# Nanobody edits at the surface of AP-5 subunit sigma 1

The nanobody covered a patch of adaptor related protein complex 5 subunit sigma 1, from jawed vertebrates, centered on a helix that begins with three leucines. A strand bordered it on one side, and a loop and another short helix on the other. All structures and binding effects here came from calculation rather than experiment.

Target sequence: AMVHSFLIHTLCPVGALSCTESRVLYSRVFGADLTQTGPAGDREQESEARRLLQKEQLAVVARRQVRSVCALQREAAGRPGLHETGAVLGEEEAALQEADSGVLRLAEGDPFPREHTVVWLGVQALGFVLVCEAHENLLLAEGTLRSLARHCLEHLRLLGTGSEVLLKADRIEVLLHRLLPHGQLLFLNHRFKHSLDKELGACLAR

Starting nanobody: QVQLVESGGGLVQAGGSLRLSCAASGSTISNKAMGWYRQAPGKQRELVAAILSGGYIEYADSVKGRFTLSRDNAKNTVYLQMNSLKPEDTAVYYCNVYDDRAYWGQGTQVTVSS

The two are predicted to dock like this:
Amino acid sequence: AMVHSFLIHTLCPVGALSCTESRVLYSRVFGADLTQTGPAGDREQESEARRLLQKEQLAVVARRQVRSVCALQREAAGRPGLHETGAVLGEEEAALQEADSGVLRLAEGDPFPREHTVVWLGVQALGFVLVCEAHENLLLAEGTLRSLARHCLEHLRLLGTGSEVLLKADRIEVLLHRLLPHGQLLFLNHRFKHSLDKELGACLAR
Amino acid sequence: QVQLVESGGGLVQAGGSLRLSCAASGSTISNKAMGWYRQAPGKQRELVAAILSGGYIEYADSVKGRFTLSRDNAKNTVYLQMNSLKPEDTAVYYCNVYDDRAYWGQGTQVTVSS
């Protein structure tokens, strides 16, 4: 597997005490950490410690992505633009076209033991992130991230208050299973995309 | 439907230069991830250089400092300037754009003689 994790998090929450705050609304870590230490009775405690560590690592990633978006917005502050209007009124495709995007390099040990590369999108109040191994194909990674975000926004209608992300976690899992099976980046061809759209259409009809 | 047309390949001596072009039609590329892959005989296709939708550019380690990727939005074209070419750079070079799915050009042959 080449992708470590996918996450959706808040950007500059409305009314927040700090614009650099971020909350992870959805995350999925791919693969298993098979390194276990200690006696068999300690596996439950080690599993809990691993989950907590992963949560903290992803929170670091989210905060760094927020800082990256804020830096881009500061550079654009003198332009008439999106930040002055506030909200996109239900046009998910337009929001994605106007999304900020970028790459973050995560050095070994900070926050993960090995170096990683993060590809990210900032779509209004939501951040979408793939955490990839350092030498992953970034062209494919960004394309996959945009496809994930498009399906989340257009087909699951997640743009808005952010609470829809929490409510629709199971549907996001379906998207991930199809677009990032076992954390593997796939080139989407016409037939695969057609099959995916049909499958998701059936899912949304329930 | 996006179509990609590569040009600029050919035979060149080691140490020489080539400039590959990839002209796109059927969609505007200015906000799309695009790049170049290459495939040598008997090897898997590998990413050479990519420009992401936000303008971030990444190069394979083997070409850093020698190859330069650029995009001309007015011409809807991506360029790969290849300098200091080595025999190991011999491959078919493919242009790629990702616009909800992957689109590929037909490829252009680059041969570097020693």

Numbering runs sequentially along each chain, not by an antibody scheme. Each step made one edit to the working design, the best nanobody up to that point, and was compared with it.

## The face of the central helix

Step 1, Tyr98→Phe in CDR3, gave a far poorer predicted binder. The tyrosine had rested against target Leu140, Gly143 and Leu188, whereas the variant could not be placed reliably. Only a hydroxyl was removed, so a polar tip may matter here, although no hydrogen bond accounted for the loss.

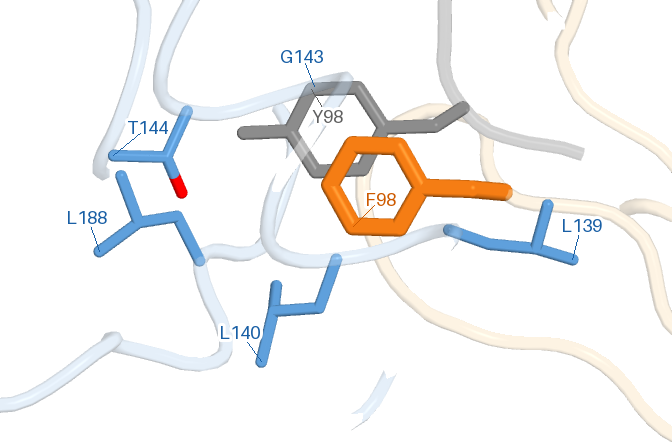
Tyr98→Phe near target Leu140, Gly143 and Leu188, with the old side chain gray, the new one orange and target residues blue. Throughout, dashed lines are the polar contacts of just the one model drawn; the text goes by what most predictions agree on, which may be fewer bonds.

In step 2, Leu52→His in CDR2 underperformed badly in silico. The leucine had lain against target Leu138 and Glu142, and with histidine no dependable binding mode emerged. A flat, polar ring probably could not match leucine's nonpolar fit.

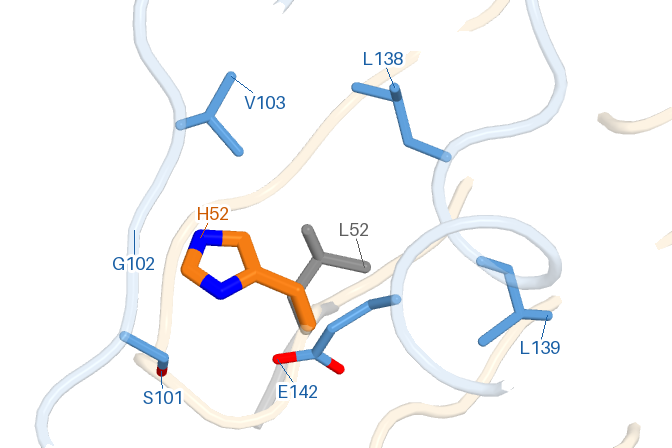
Leu52→His overlaid on the earlier pose, near target Leu138 and Glu142.

Step 3 tried Leu52→Thr, which the calculation disfavored. The position of the variant on the target was again uncertain. Threonine is shorter and branches next to the backbone, so it may have covered target Leu138 and Glu142 less well.

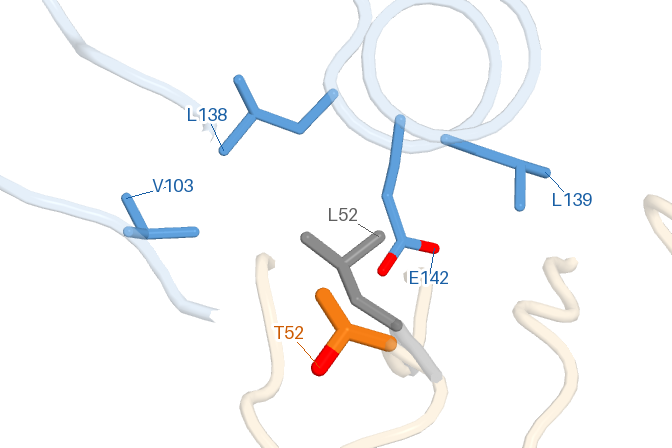
Leu52→Thr overlaid on the earlier pose, near target Leu138, Leu139 and Glu142.

With Ala33→Val in CDR1, step 4 was expected to yield a weaker binder. The alanine's methyl group had touched target Leu139, but the valine variant had no trustworthy pose. There may have been no room for two more carbons.

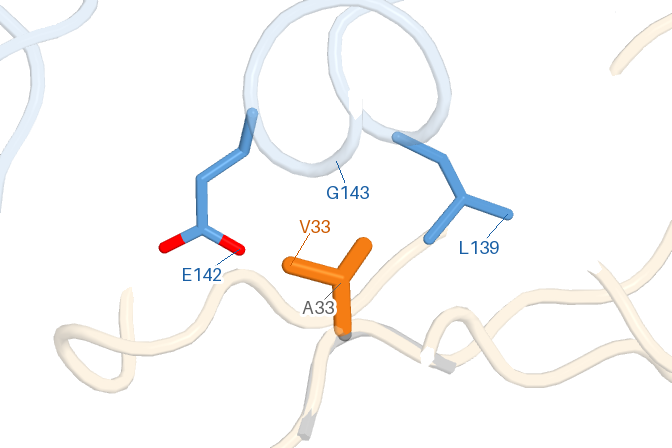
Ala33→Val overlaid on the earlier pose, near target Leu139, Glu142 and Gly143.

Ala33→Lys, in step 5, scored below the working design and also left the complex poorly defined. It put a long, charged chain where a methyl had met target Leu139. Both replacements were larger than alanine, suggesting a size limit.

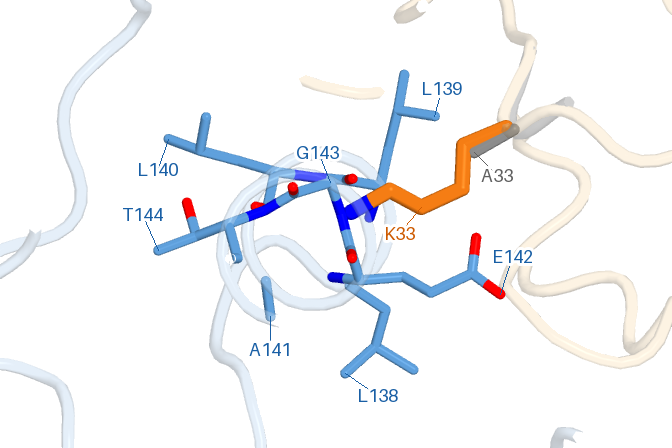
Ala33→Lys overlaid on the earlier pose, near target Leu139 and Glu142.

## The strand and the neighboring leucines

Step 6, Gly54→Leu in CDR2, was strongly disfavored by the calculation. The glycine backbone had hydrogen-bonded to target Ser101, and the variant found no convincing placement. Glycine allows close approach and unusual backbone angles, and leucine could have spoiled either.

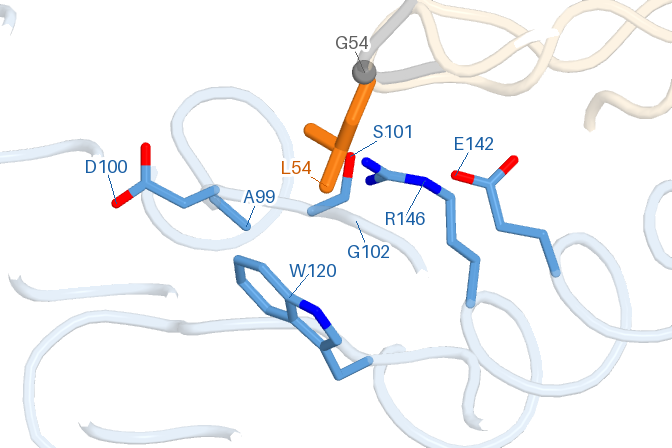
Gly54→Leu overlaid on the earlier pose, near target Ser101, Glu142 and Arg146.

In step 7, Asn96→Gln at the base of CDR3 outperformed the working design in silico and was carried forward. Asparagine had packed against target Leu139, while the longer glutamine only grazed it and Phe187. Binder Tyr98 gained contact with Leu139, and binder Asp100 lost its salt bridge to target Arg150. CDR3 may have settled differently, but these contacts did not clearly explain the gain.

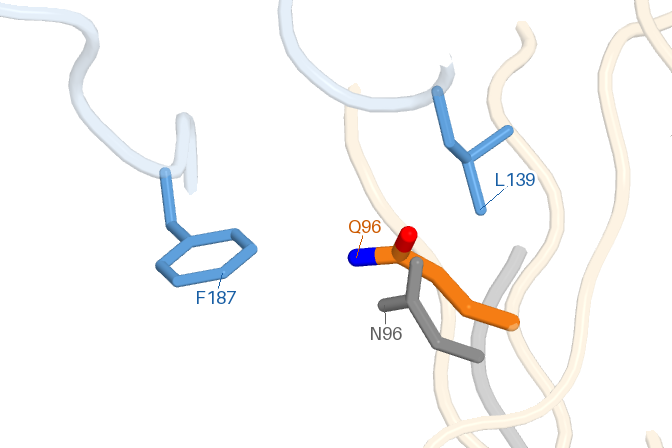
Asn96→Gln beside target Leu139 and Phe187.

Step 8 made Glu58→Tyr in CDR2, and the result scored far below the working design. Glutamate had formed a salt bridge with target Arg105 and touched Leu138, whereas the variant's pose was unreliable. Tyrosine cannot supply that negative charge, which may have mattered in this version of the nanobody.

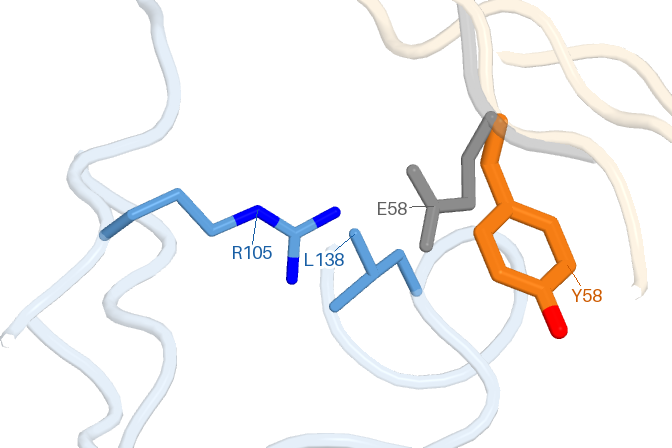
Glu58→Tyr overlaid on the earlier pose, near target Arg105 and Leu138.

## CDR3 and the target loop

Tyr98→Glu, in step 9, produced a better predicted binder and joined the working design. Glutamate kept tyrosine's contacts with target Leu139 and Gly143 but not Leu140. Binder Asp100 lost its packing and salt bridge with target Lys193, and binder Ala102 lost its backbone hydrogen bond to target Leu188. These losses left the improvement unexplained. Together with step 1, it suggested a preference for a polar tip, perhaps helped by the basic target residues nearby.

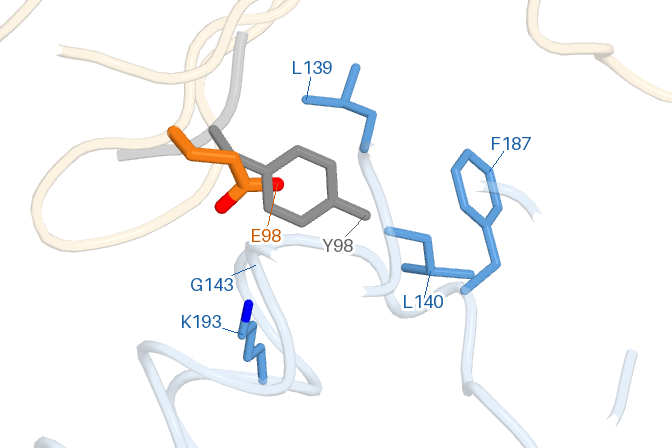
Tyr98→Glu near target Leu139, Leu140, Gly143 and Lys193.

Step 10, Ala102→Ile, underperformed in silico. The alanine had by then no consistent contact with the target, and isoleucine merely brushed target Leu188, while binder Tyr56 lost contact with target Leu138. The added nonpolar bulk apparently found little to bury itself against.

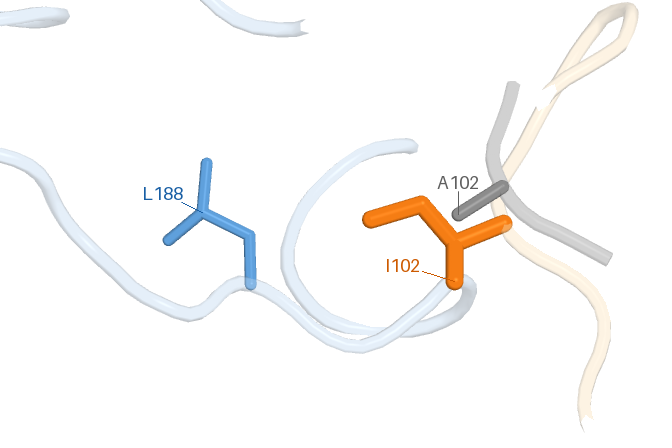
Ala102→Ile beside target Leu188.

The calculation favored step 11, Arg101→Val, which was kept. Arginine had touched and hydrogen-bonded to target His190, whereas valine nestled against Leu188, Asn189, His190 and Lys193. Binder Asp100 regained its packing and salt bridge with Lys193, and binder Ala102 recovered its backbone bond to Leu188, although binder Tyr56 lost contact with target Leu138. A compact, neutral side chain probably let CDR3 sit closer and removed a positive charge from beside the target's lysine.

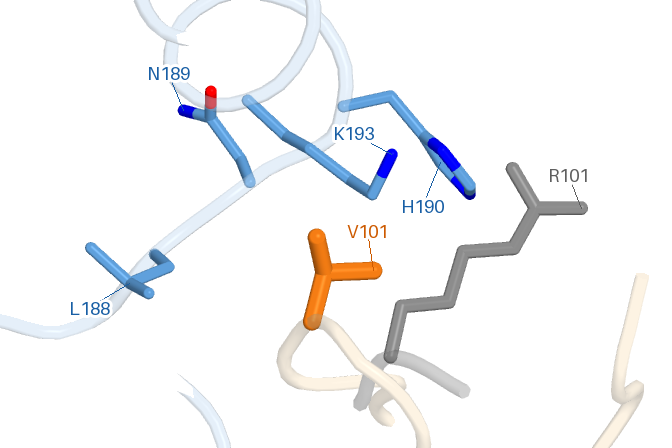
Arg101→Val among target Leu188, Asn189, His190 and Lys193.

## The rim of the interface

In step 12, Tyr56→Phe in CDR2 scored level with the working design and was not adopted. The ring still lay on target Val103, but the hydrogen bond to Arg105 was gone. That bond seemed to add little, perhaps because binder Glu58 already paired with the same arginine.

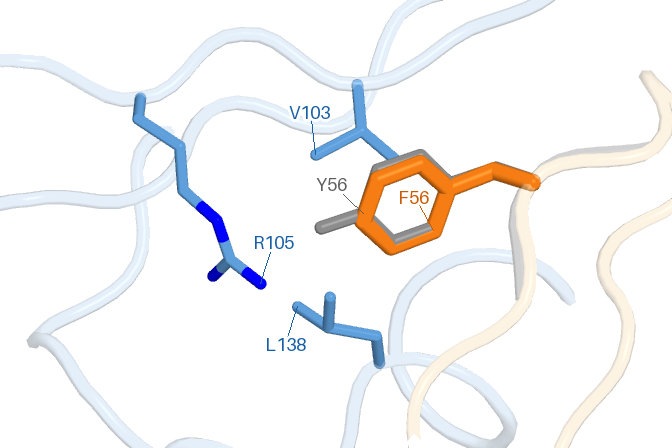
Tyr56→Phe near target Val103, Arg105 and Leu138.

Step 13, Asn31→Lys in CDR1, left predicted binding essentially unchanged, so asparagine stayed. It had only skimmed target Gln97, and lysine made no lasting contact. The position probably faced mostly solvent, where either polar side chain was acceptable.

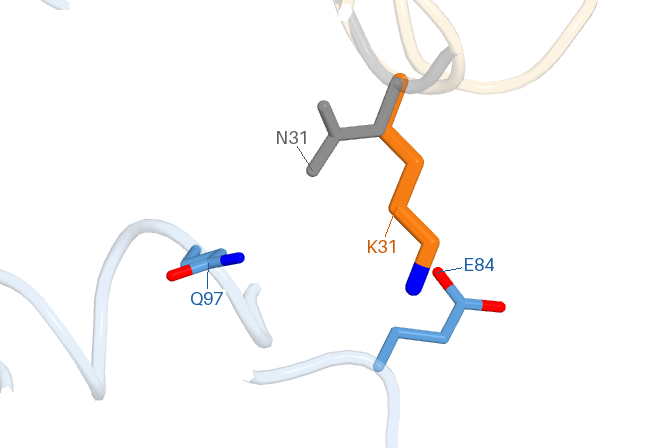
Asn31→Lys near target Glu84 and Gln97.

## Around target Leu138 and Leu139

Gln96→Leu, in step 14, was expected to be a weaker binder. Leucine packed against target Leu139, which glutamine had scarcely reached. Since asparagine had also packed there and ranked below glutamine, closer contact did not appear to be what this position needed. Glutamine's length and polar end may have suited the base of CDR3.

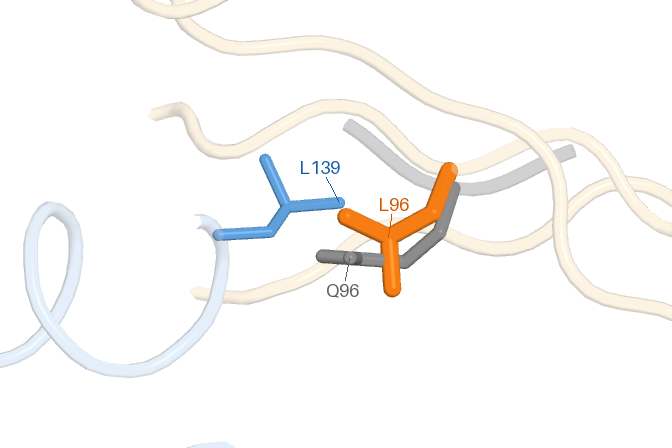
Gln96→Leu beside target Leu139.

Step 15, Leu52→Phe, scored far below the working design. The ring retained leucine's contacts with target Leu138, Leu139 and Glu142 and added Val103, but binder Glu58 lost contact with Leu138. As with histidine, a ring may have been the wrong shape for this space.

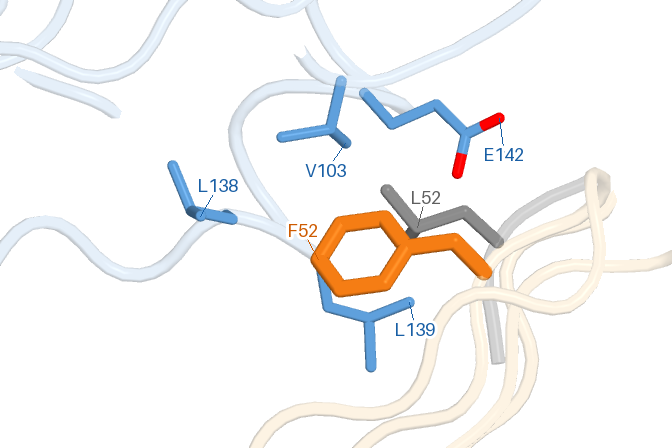
Leu52→Phe among target Val103, Leu138, Leu139 and Glu142.

Step 16 repeated Glu58→Tyr, which now performed about the same in silico and was not retained. The salt bridge to target Arg105 and the contact with Leu138 disappeared, and tyrosine formed nothing stable in their place. The bridge was therefore not essential in every background. Glu98 and Val101, added to the binder since step 8, may have made it less dependent on this side of the interface.

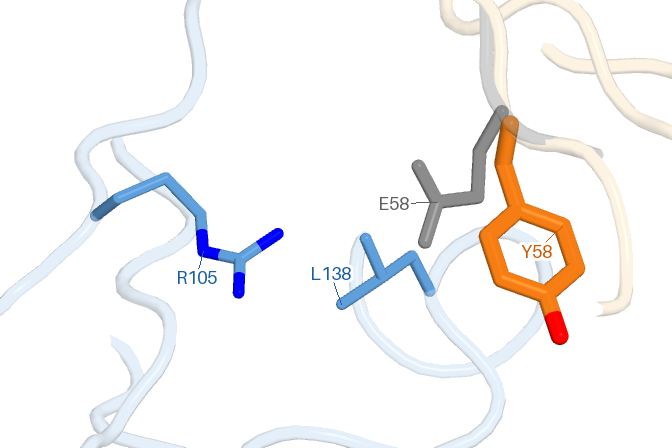
Glu58→Tyr near target Arg105 and Leu138.

In step 17, Leu52→Ile made a poorer predicted binder. Isoleucine kept the contacts with target Leu138, Leu139 and Glu142 and reached Val103, while binder Ala33 gained contact with Glu142. The added contacts did not explain the decline. Because the two side chains are isomers, leucine's branching pattern probably mattered.

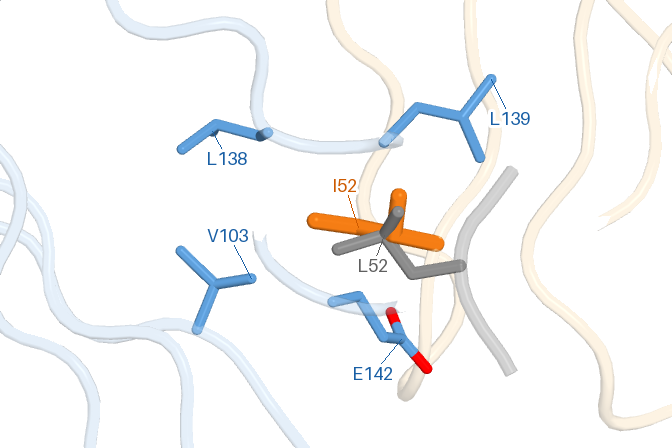
Leu52→Ile among target Val103, Leu138, Leu139 and Glu142.

## The complex and the target's preferences

The best design was the one from step 11, carrying Asn96→Gln, Tyr98→Glu and Arg101→Val. It was a far better predicted binder than the starting nanobody, and its interface was modelled with confidence.

Final nanobody: QVQLVESGGGLVQAGGSLRLSCAASGSTISNKAMGWYRQAPGKQRELVAAILSGGYIEYADSVKGRFTLSRDNAKNTVYLQMNSLKPEDTAVYYCQVEDDVAYWGQGTQVTVSS

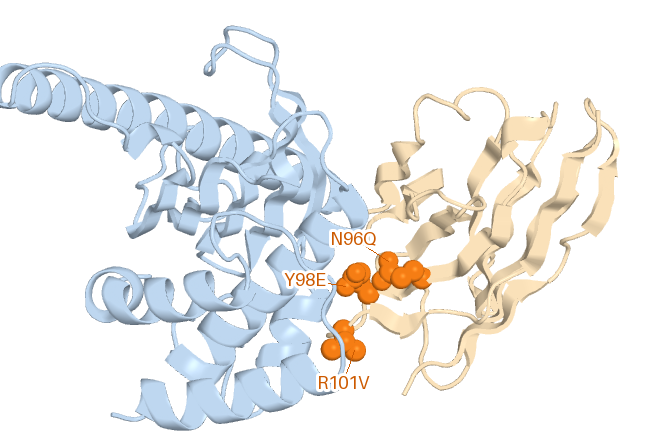
The final complex, with the target pale blue, the nanobody pale orange and side chains that differ from the start as orange spheres.

The predictions favored a closely fitted cover over target Leu138 and Leu139. Binder Leu52 was preferred to every replacement tried, and small residues were preferred at 33 and 54. Several unedited binder residues also carried the modelled interface: Tyr37, Leu47, Ala50 and Trp104 packed around target Leu139 and Phe187, while Ser53 hydrogen-bonded to target Ser101, Glu142 and Arg146.

In CDR3, the calculation favored glutamine at 96, glutamate at 98 and a compact valine at 101, against target residues 188 to 190 and Lys193. In that arrangement, binder Asp100 formed salt bridges with target Arg150 and Lys193, and binder Ala102 bonded backbone to backbone with target Leu188. The rim was more tolerant, accepting lysine at binder position 31 and phenylalanine at 56, though tyrosine at 58 was tolerated only with the later CDR3.

The predictions argued against rings or branching next to the backbone at binder position 52, added bulk at 33, 54 and 102, leucine at 96 and phenylalanine at 98. Extra nonpolar contact alone was a poor guide to predicted binding.